# Minibinder design against a bacterial EthD domain protein

The target was a bacterial EthD domain-containing protein, and the binder was a helical minibinder of 81 residues.

Target sequence: MIRVTILYPNEQGAWFDLGYYLDSHIPLALDRLGSAVKGVWVDHGIGAGSQGPRPPFFAMCHFLADSSEAYEKALDPHREELAQDIGNYTNVKPLIQFSEVRLSR

Starting binder sequence: QHFGLEDLSPEEAQEEAAAIAAFFGENPEEIDAFIAEHADYLERQLAKQGKSLKDFRRFLRSMVEQGPEYYVDDLVPMLFN

Computed backbone of the complex, before any changes:
Amino acid sequence: MIRVTILYPNEQGAWFDLGYYLDSHIPLALDRLGSAVKGVWVDHGIGAGSQGPRPPFFAMCHFLADSSEAYEKALDPHREELAQDIGNYTNVKPLIQFSEVRLSR
Amino acid sequence: QHFGLEDLSPEEAQEEAAAIAAFFGENPEEIDAFIAEHADYLERQLAKQGKSLKDFRRFLRSMVEQGPEYYVDDLVPMLFN
Repeated sequence: MIRVTILYPNEQGAWFDLGYYLDSHIPLALDRLGSAVKGVWVDHGIGAGSQGPRPPFFAMCHFLADSSEAYEKALDPHREELAQDIGNYTNVKPLIQFSEVRLSR
Repeated sequence: QHFGLEDLSPEEAQEEAAAIAAFFGENPEEIDAFIAEHADYLERQLAKQGKSLKDFRRFLRSMVEQGPEYYVDDLVPMLFN
């Protein structure tokens, strides 16, 4: 299984609306992606540990999927709609990483 | 609370930005009144960076939620560029 991680960098002058993200964007994404998403985690950044109190990312979303191909296929019809919704909750460009799950407990 | 935004030295700008951030940390409901009071000034300053009053309002609300003292360096160029 793979995880898709969407990261919102805490860039200078950037903003992030967590309320809209949780109440509107994530529900929209889950509705459109449907059964391709096997799990979801949304994390609000709270710091950088010993590196300081300012988190490098405002938020992270992790989707669990069977494969990158399955996720991308489910996403493809909805890319424009989901991309246009980004401006409703942030002015940053999200970073996206696909990762293989090697350990889970 | 009244904030002087014009004709500040870099050190004064840093101090005023810190005071503004701290004030909104305690008084987030005052954000709209501040923007309205300084609308013409803010529009001119923000336009230099391609930003709107709407962007600035969203930044202030985000800053308050995240911990305003950690965003003073972000606020300085928005107000005092």

The site on the target consisted largely of two loop segments, Asn10 to Phe16 and Pro53 to Pro55. Beside them lay His44, Phe58 and Ala59 in strands, Gly45 in a loop, and Gly87 and Asn88 in a helix. The starting binder met this surface with helices 3 and 4.

All structures and effects described here were computed, and real binding may differ. Each variant was compared with the parent sequence, meaning the best design up to that point. All changes were made in the binder.

## R58I/F59A

R58I/F59A was expected to lower affinity for the target sharply. In the parent, binder Arg58 lay against target Trp15 and hydrogen-bonded to the backbone of target Gly87 and Asn88, while binder Phe59 covered target Gly13. The variant could not be placed reliably on the target. Isoleucine cannot make those side-chain hydrogen bonds and alanine offers little surface, so either loss may have mattered.

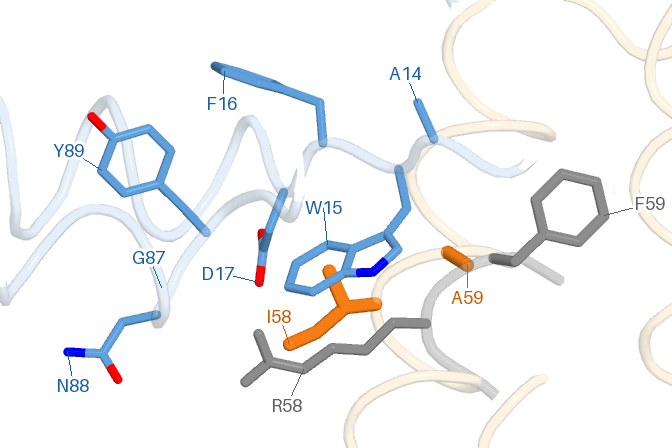
R58I/F59A near target Trp15, Gly87 and Asn88, with old side chains in gray, new ones in orange and target residues in blue. The close-ups each come from a single predicted structure, whose polar contacts are dashed; some don't hold up in repeat predictions, and the text doesn't count them.

## F59L/D74N

Predicted affinity after F59L/D74N stood far below that of the parent sequence. Binder Asp74 had touched target Gln12, hydrogen-bonded to the Gly13 backbone and formed a salt bridge with Arg54. No dependable binding mode emerged. Asparagine keeps aspartate's size without its charge, which plausibly cost the salt bridge, although leucine also replaced the ring over target Gly13.

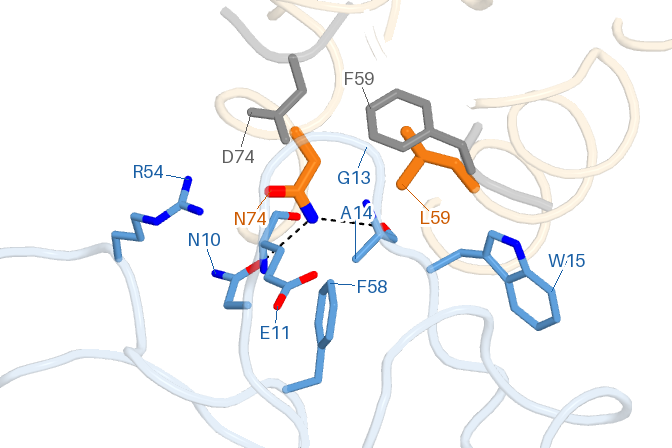
F59L/D74N with target Gly13, Trp15 and Arg54.

## Q66D/D73Y

With Q66D/D73Y, the binder was predicted to bind much worse. Binder Gln66 had hydrogen-bonded to target His44 and rested on Phe58, and binder Asp73 had bonded to target Gln12 through its own backbone. The model found no convincing complex. The shorter, charged aspartate may have suited target Phe58 poorly, but an effect of the new tyrosine could not be excluded.

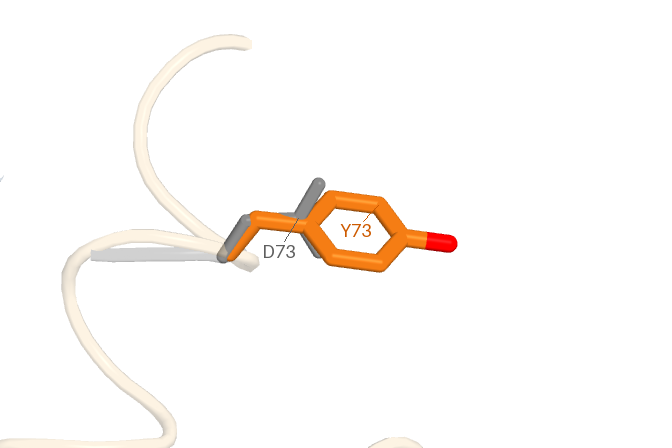
D73Y, with the variant laid onto the earlier design's pose and no target residue close enough to be drawn.

## E65D/Y70D

According to the prediction, E65D/Y70D made the binder better at holding the target, and it became the parent sequence. Binder Glu65 had only grazed target Phe16 and Leu18, and Asp65 made no lasting contact. Binder Asp70 stayed against target Pro53, as Tyr70 had, but lacked its backbone hydrogen bond to Arg54. These contacts did not explain the gain. A negative charge near target Arg54 may have helped, though no new salt bridge appeared.

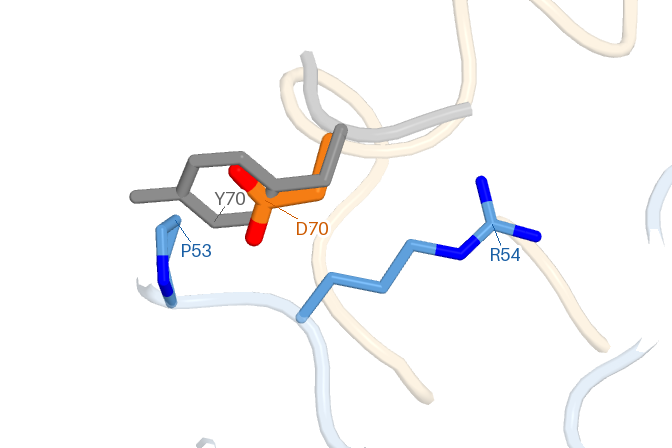
Y70D beside target Pro53 and Arg54.

## L8P/Q66Y

L8P/Q66Y was expected to raise affinity greatly, and both changes were carried forward. Binder position 8, in a loop, had no stable target contact as leucine or proline. Binder Tyr66 preserved the glutamine's hydrogen bond to target His44 and its contact with Phe58, then added packing against His44 and a hydrogen bond to the Phe58 backbone. A flat ring with a polar tip seemed well matched to this patch, although proline may have contributed by stiffening the binder's loop.

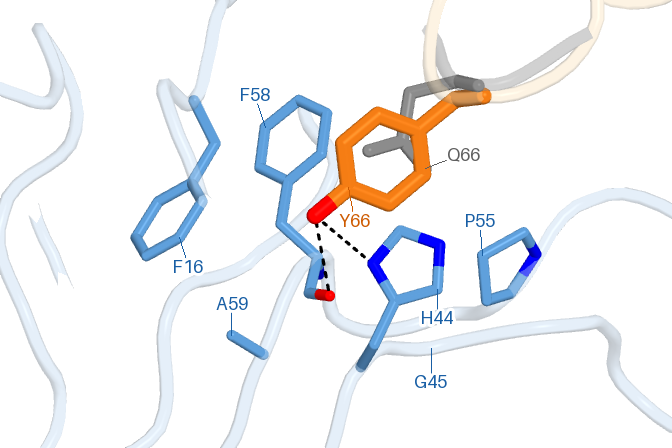
Q66Y among target Phe16, His44, Pro55 and Phe58.

## R58Y/S62H

Computed affinity after R58Y/S62H fell well below the parent's. Binder Arg58 and Ser62 had both rested on target Trp15, hydrogen-bonding to the backbone of target Gly87 and Phe16, respectively. The variant had no trustworthy placement. Serine's small size lets a helix approach a backbone closely, so histidine may have crowded the site, while tyrosine may not have replaced arginine's bond.

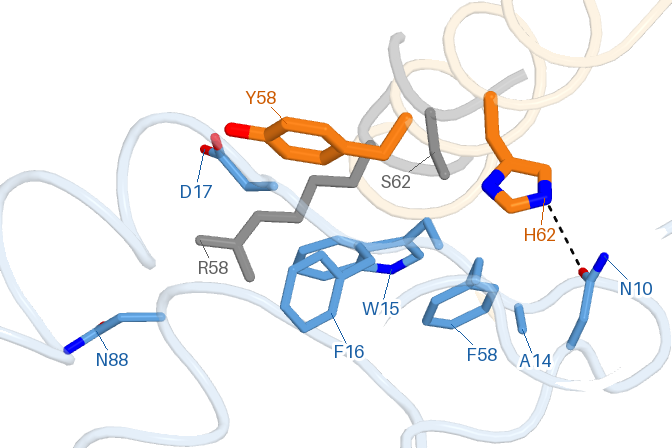
R58Y/S62H near target Trp15, Phe16 and Asn88.

## E30A/Y66N

Once E30A/Y66N was made, the binder was predicted to bind far less well. Binder position 30, in helix 2, had no persistent target contact before or after. Binder Asn66 still hydrogen-bonded to target His44 and touched Phe58, but lost the packing on His44 and the bond to the Phe58 backbone. Binder Tyr71 picked up a contact with target Phe58. The losses supported a role for the tyrosine's ring and reach at position 66, without ruling out an indirect effect of E30A.

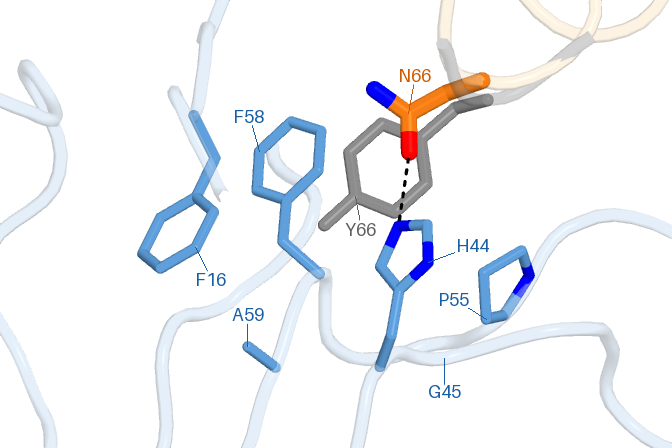
Y66N with target His44, Gly45 and Phe58.

## S62A/D70N

In the model, S62A/D70N left the binder much worse at holding the target. Binder Ala62 remained on target Trp15 but, having no hydroxyl, lost the bond to the Phe16 backbone. In this parent, binder Asp70 touched target Pro53 and had regained the backbone bond to Arg54. Asn70 kept both, adding a bond to the Pro53 backbone and packing on Arg54. The missing hydroxyl, the missing charge or both apparently outweighed those additions.

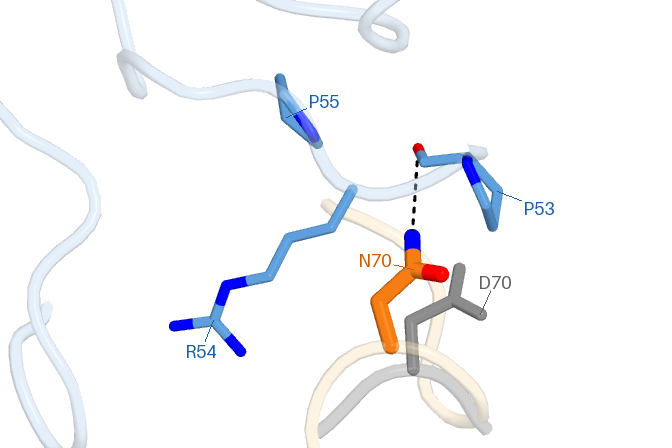
D70N alongside target Pro53, Arg54 and Pro55.

## R58Y/S62I

R58Y/S62I was expected to weaken binding substantially. Both new side chains lay on target Trp15, and binder Ile62 also reached target Phe58, but the hydrogen bonds to target Gly87 and Phe16 disappeared. Binder Tyr66 lost its packing on target His44 and bonded to the backbone of Gly45 instead of Phe58, while binder Asp70 left target Pro53. Binder Lys51 gained contact with target Gly13, and binder Asp55 a hydrogen bond to target Trp15. The rearrangement suggested that the substitutions had displaced helix 3.

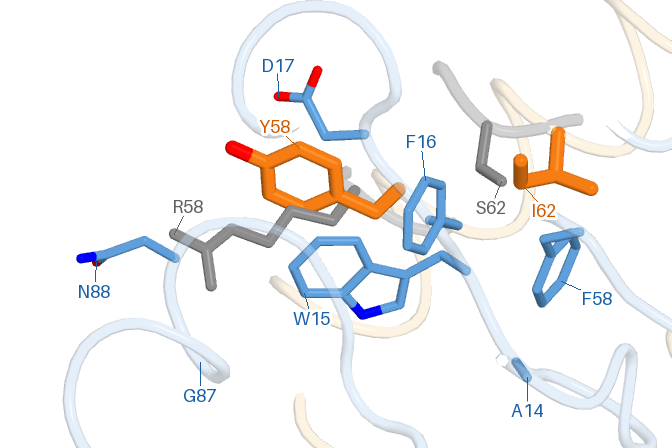
R58Y/S62I around target Trp15, Phe16, Phe58 and Gly87.

## Y66W/D74L

Modelled affinity after Y66W/D74L stood far below that of the parent sequence. The variant gave no credible complex. Tryptophan is bulkier than tyrosine and lacks the hydroxyl, so it may have fitted poorly against target His44 and Phe58. Leucine could reproduce neither the salt bridge from binder Asp74 to target Arg54 nor a side-chain bond to the Gly13 backbone.

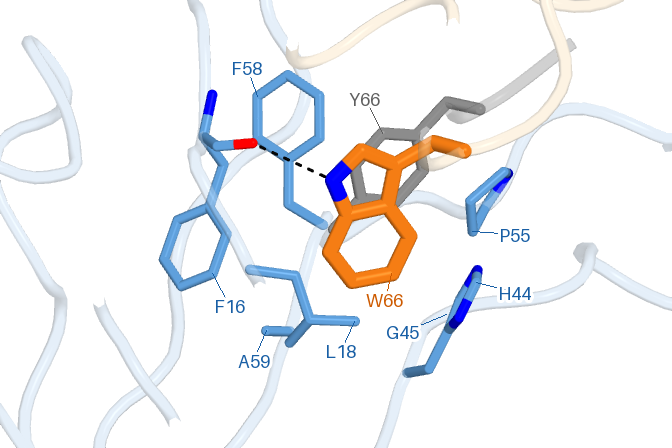
Y66W near target Phe16, His44 and Phe58.

## D65R/D74E

With D65R/D74E in place, the binder was predicted to bind much more weakly. Binder Asp65 had only brushed target His44, whereas Arg65 lay against Leu18 and His44. Binder Glu74 retained all of the aspartate's contacts, including the salt bridge. However, binder Tyr71 no longer packed against target Asn10, nor binder Met78 against target Gly13. The longer glutamate may have nudged helix 4 away, though the charge reversal at position 65 was another candidate.

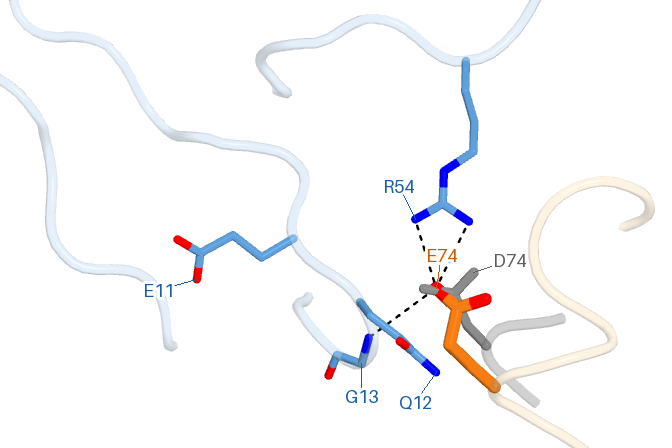
D74E with target Gln12, Gly13 and Arg54.

## D55F/S62W

By the prediction, D55F/S62W made the binder far poorer at holding the target. Binder Asp55 had been at the fringe of target Trp15, and binder Ser62 directly against it. No reliable arrangement was found for the variant. Tryptophan probably could not fit where serine had approached the target's Phe16 backbone, but the phenylalanine's share was unknown.

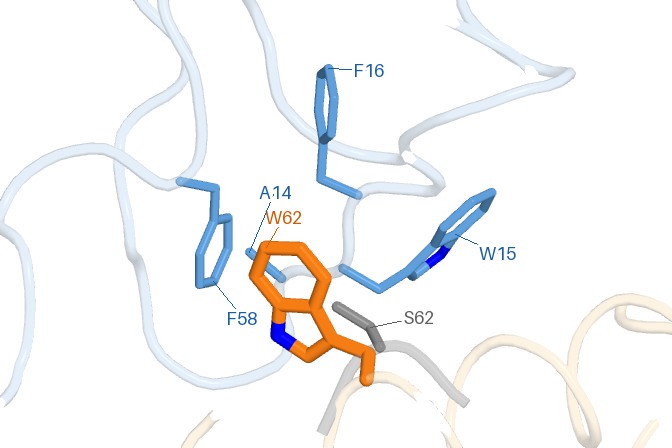
S62W beside target Trp15, Phe16 and Phe58.

## S62I/M78A

S62I/M78A was expected to reduce affinity considerably. The model could not settle on a bound position. Isoleucine removed the hydroxyl of binder Ser62 and added branched bulk beside target Trp15, while alanine shortened binder Met78, which had covered target Gly13. Glycine has no side chain, so contact there probably depended on the binder supplying the reach.

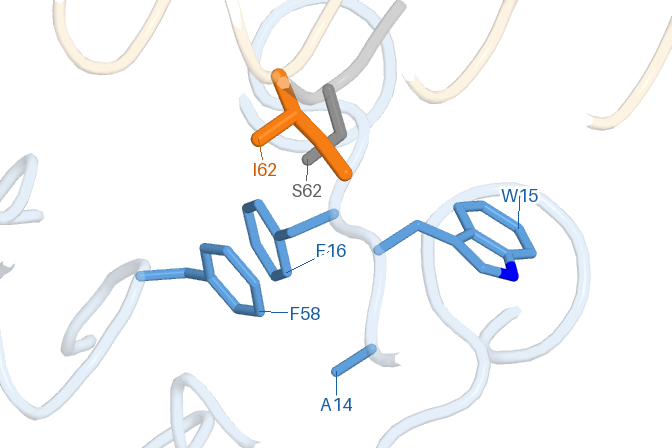
S62I near target Ala14, Trp15 and Phe16.

## R58K/D74W

Predicted affinity after R58K/D74W was much lower than the parent's. Binder Lys58 kept the positive charge and the contact with target Trp15, but not the bond to Gly87. Binder Trp74 spread over target Asn10, Glu11, Gln12 and Arg54, giving up the salt bridge and the contacts with Gly13. Binder Asp73 took over the pairing with target Arg54, and binder Met78 left target Gly13. Broader packing and a substitute salt bridge seemingly did not compensate for the losses.

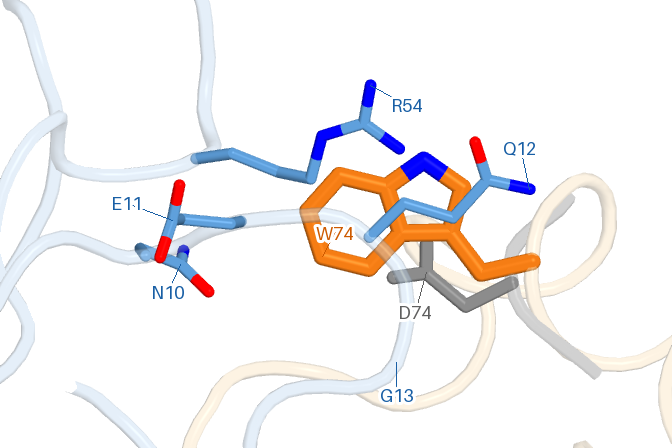
D74W against target Asn10, Glu11, Gln12 and Arg54.

## Y66D/Y71Q

After Y66D/Y71Q, the binder was predicted to bind far worse. Binder Asp66 lost target Phe58, touching Leu18 and bonding to His44 through its own backbone. Binder Tyr71 had hydrogen-bonded to target Asn10 and lain against Asn10 and Arg54, whereas Gln71 bonded to the target's Ala14 backbone and touched Phe58. Binder Arg58 traded target Gly87 for the Asn88 backbone and a salt bridge with Asp17, and binder Pro68 met target Pro55. Without the two rings, the binder appeared to have slid into a less favorable position.

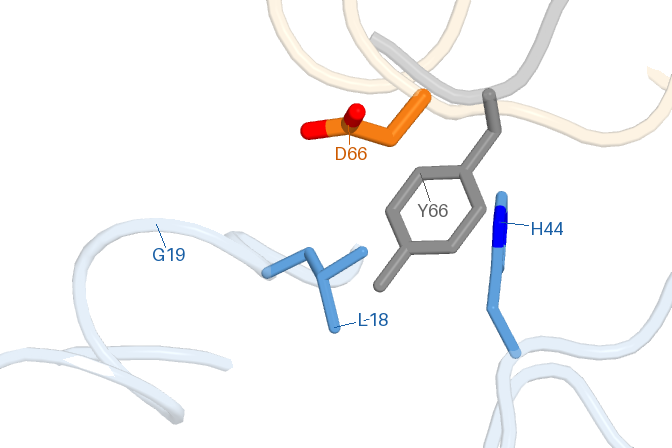
Y66D near target Leu18, Gly19 and His44, with the old binder laid onto the new pose.

## R58L/Y71F

According to the prediction, R58L/Y71F greatly weakened the binder's hold on the target. Binder Leu58 stayed on target Trp15 without bonding to Gly87. Binder Phe71 kept its packing on target Asn10 and Arg54 and added Phe58, but lost the hydrogen bond to Asn10. Each change preserved packing while removing a polar group, suggesting that at least one of those bonds mattered.

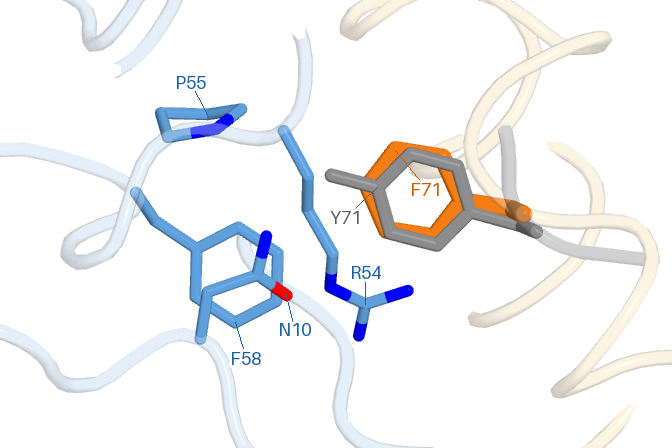
Y71F among target Asn10, Arg54, Pro55 and Phe58.

## Final design

The best design was L8P/E65D/Q66Y/Y70D. Its predicted binding was far better than that of the starting binder, and its interface was modelled with confidence. It also showed a hydrogen bond from binder Lys51 to the target's Gly13 backbone.

Final binder sequence: QHFGLEDPSPEEAQEEAAAIAAFFGENPEEIDAFIAEHADYLERQLAKQGKSLKDFRRFLRSMVDYGPEDYVDDLVPMLFN

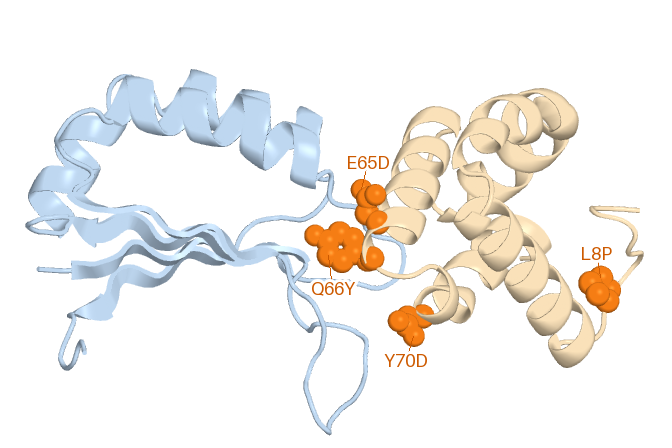
The whole final complex, with the target in pale blue, the binder in pale orange and side chains that differ from the start as orange spheres.

## What the target wants from a binder

Because changes came in pairs, preferences at single positions remained inferences. On binder helix 3, the predictions favored arginine at 58, lying on target Trp15 and bonding to the Gly87 backbone, and a small hydroxyl-bearing serine at 62 for the target's Phe16 backbone. At 66 they favored tyrosine, which combined packing and hydrogen bonding at target His44 and Phe58.

On binder helix 4, they favored aspartate at 70 beside target Pro53, tyrosine at 71 against target Asn10 and Arg54, and a short, negatively charged aspartate at 74 linking target Gly13 and Arg54. Binder Phe59 and Met78 supplied large nonpolar surfaces over target Gly13, and binder Asp73 reached target Gln12 through its backbone.

The predictions disfavored bulk at binder position 62, any tested replacement of Arg58, Tyr66 or Asp74, and the removal of hydroxyls from Ser62 or Tyr71. Extra contacts did not rescue variants that gave up the hydrogen bonds anchoring the binder to the target's backbone.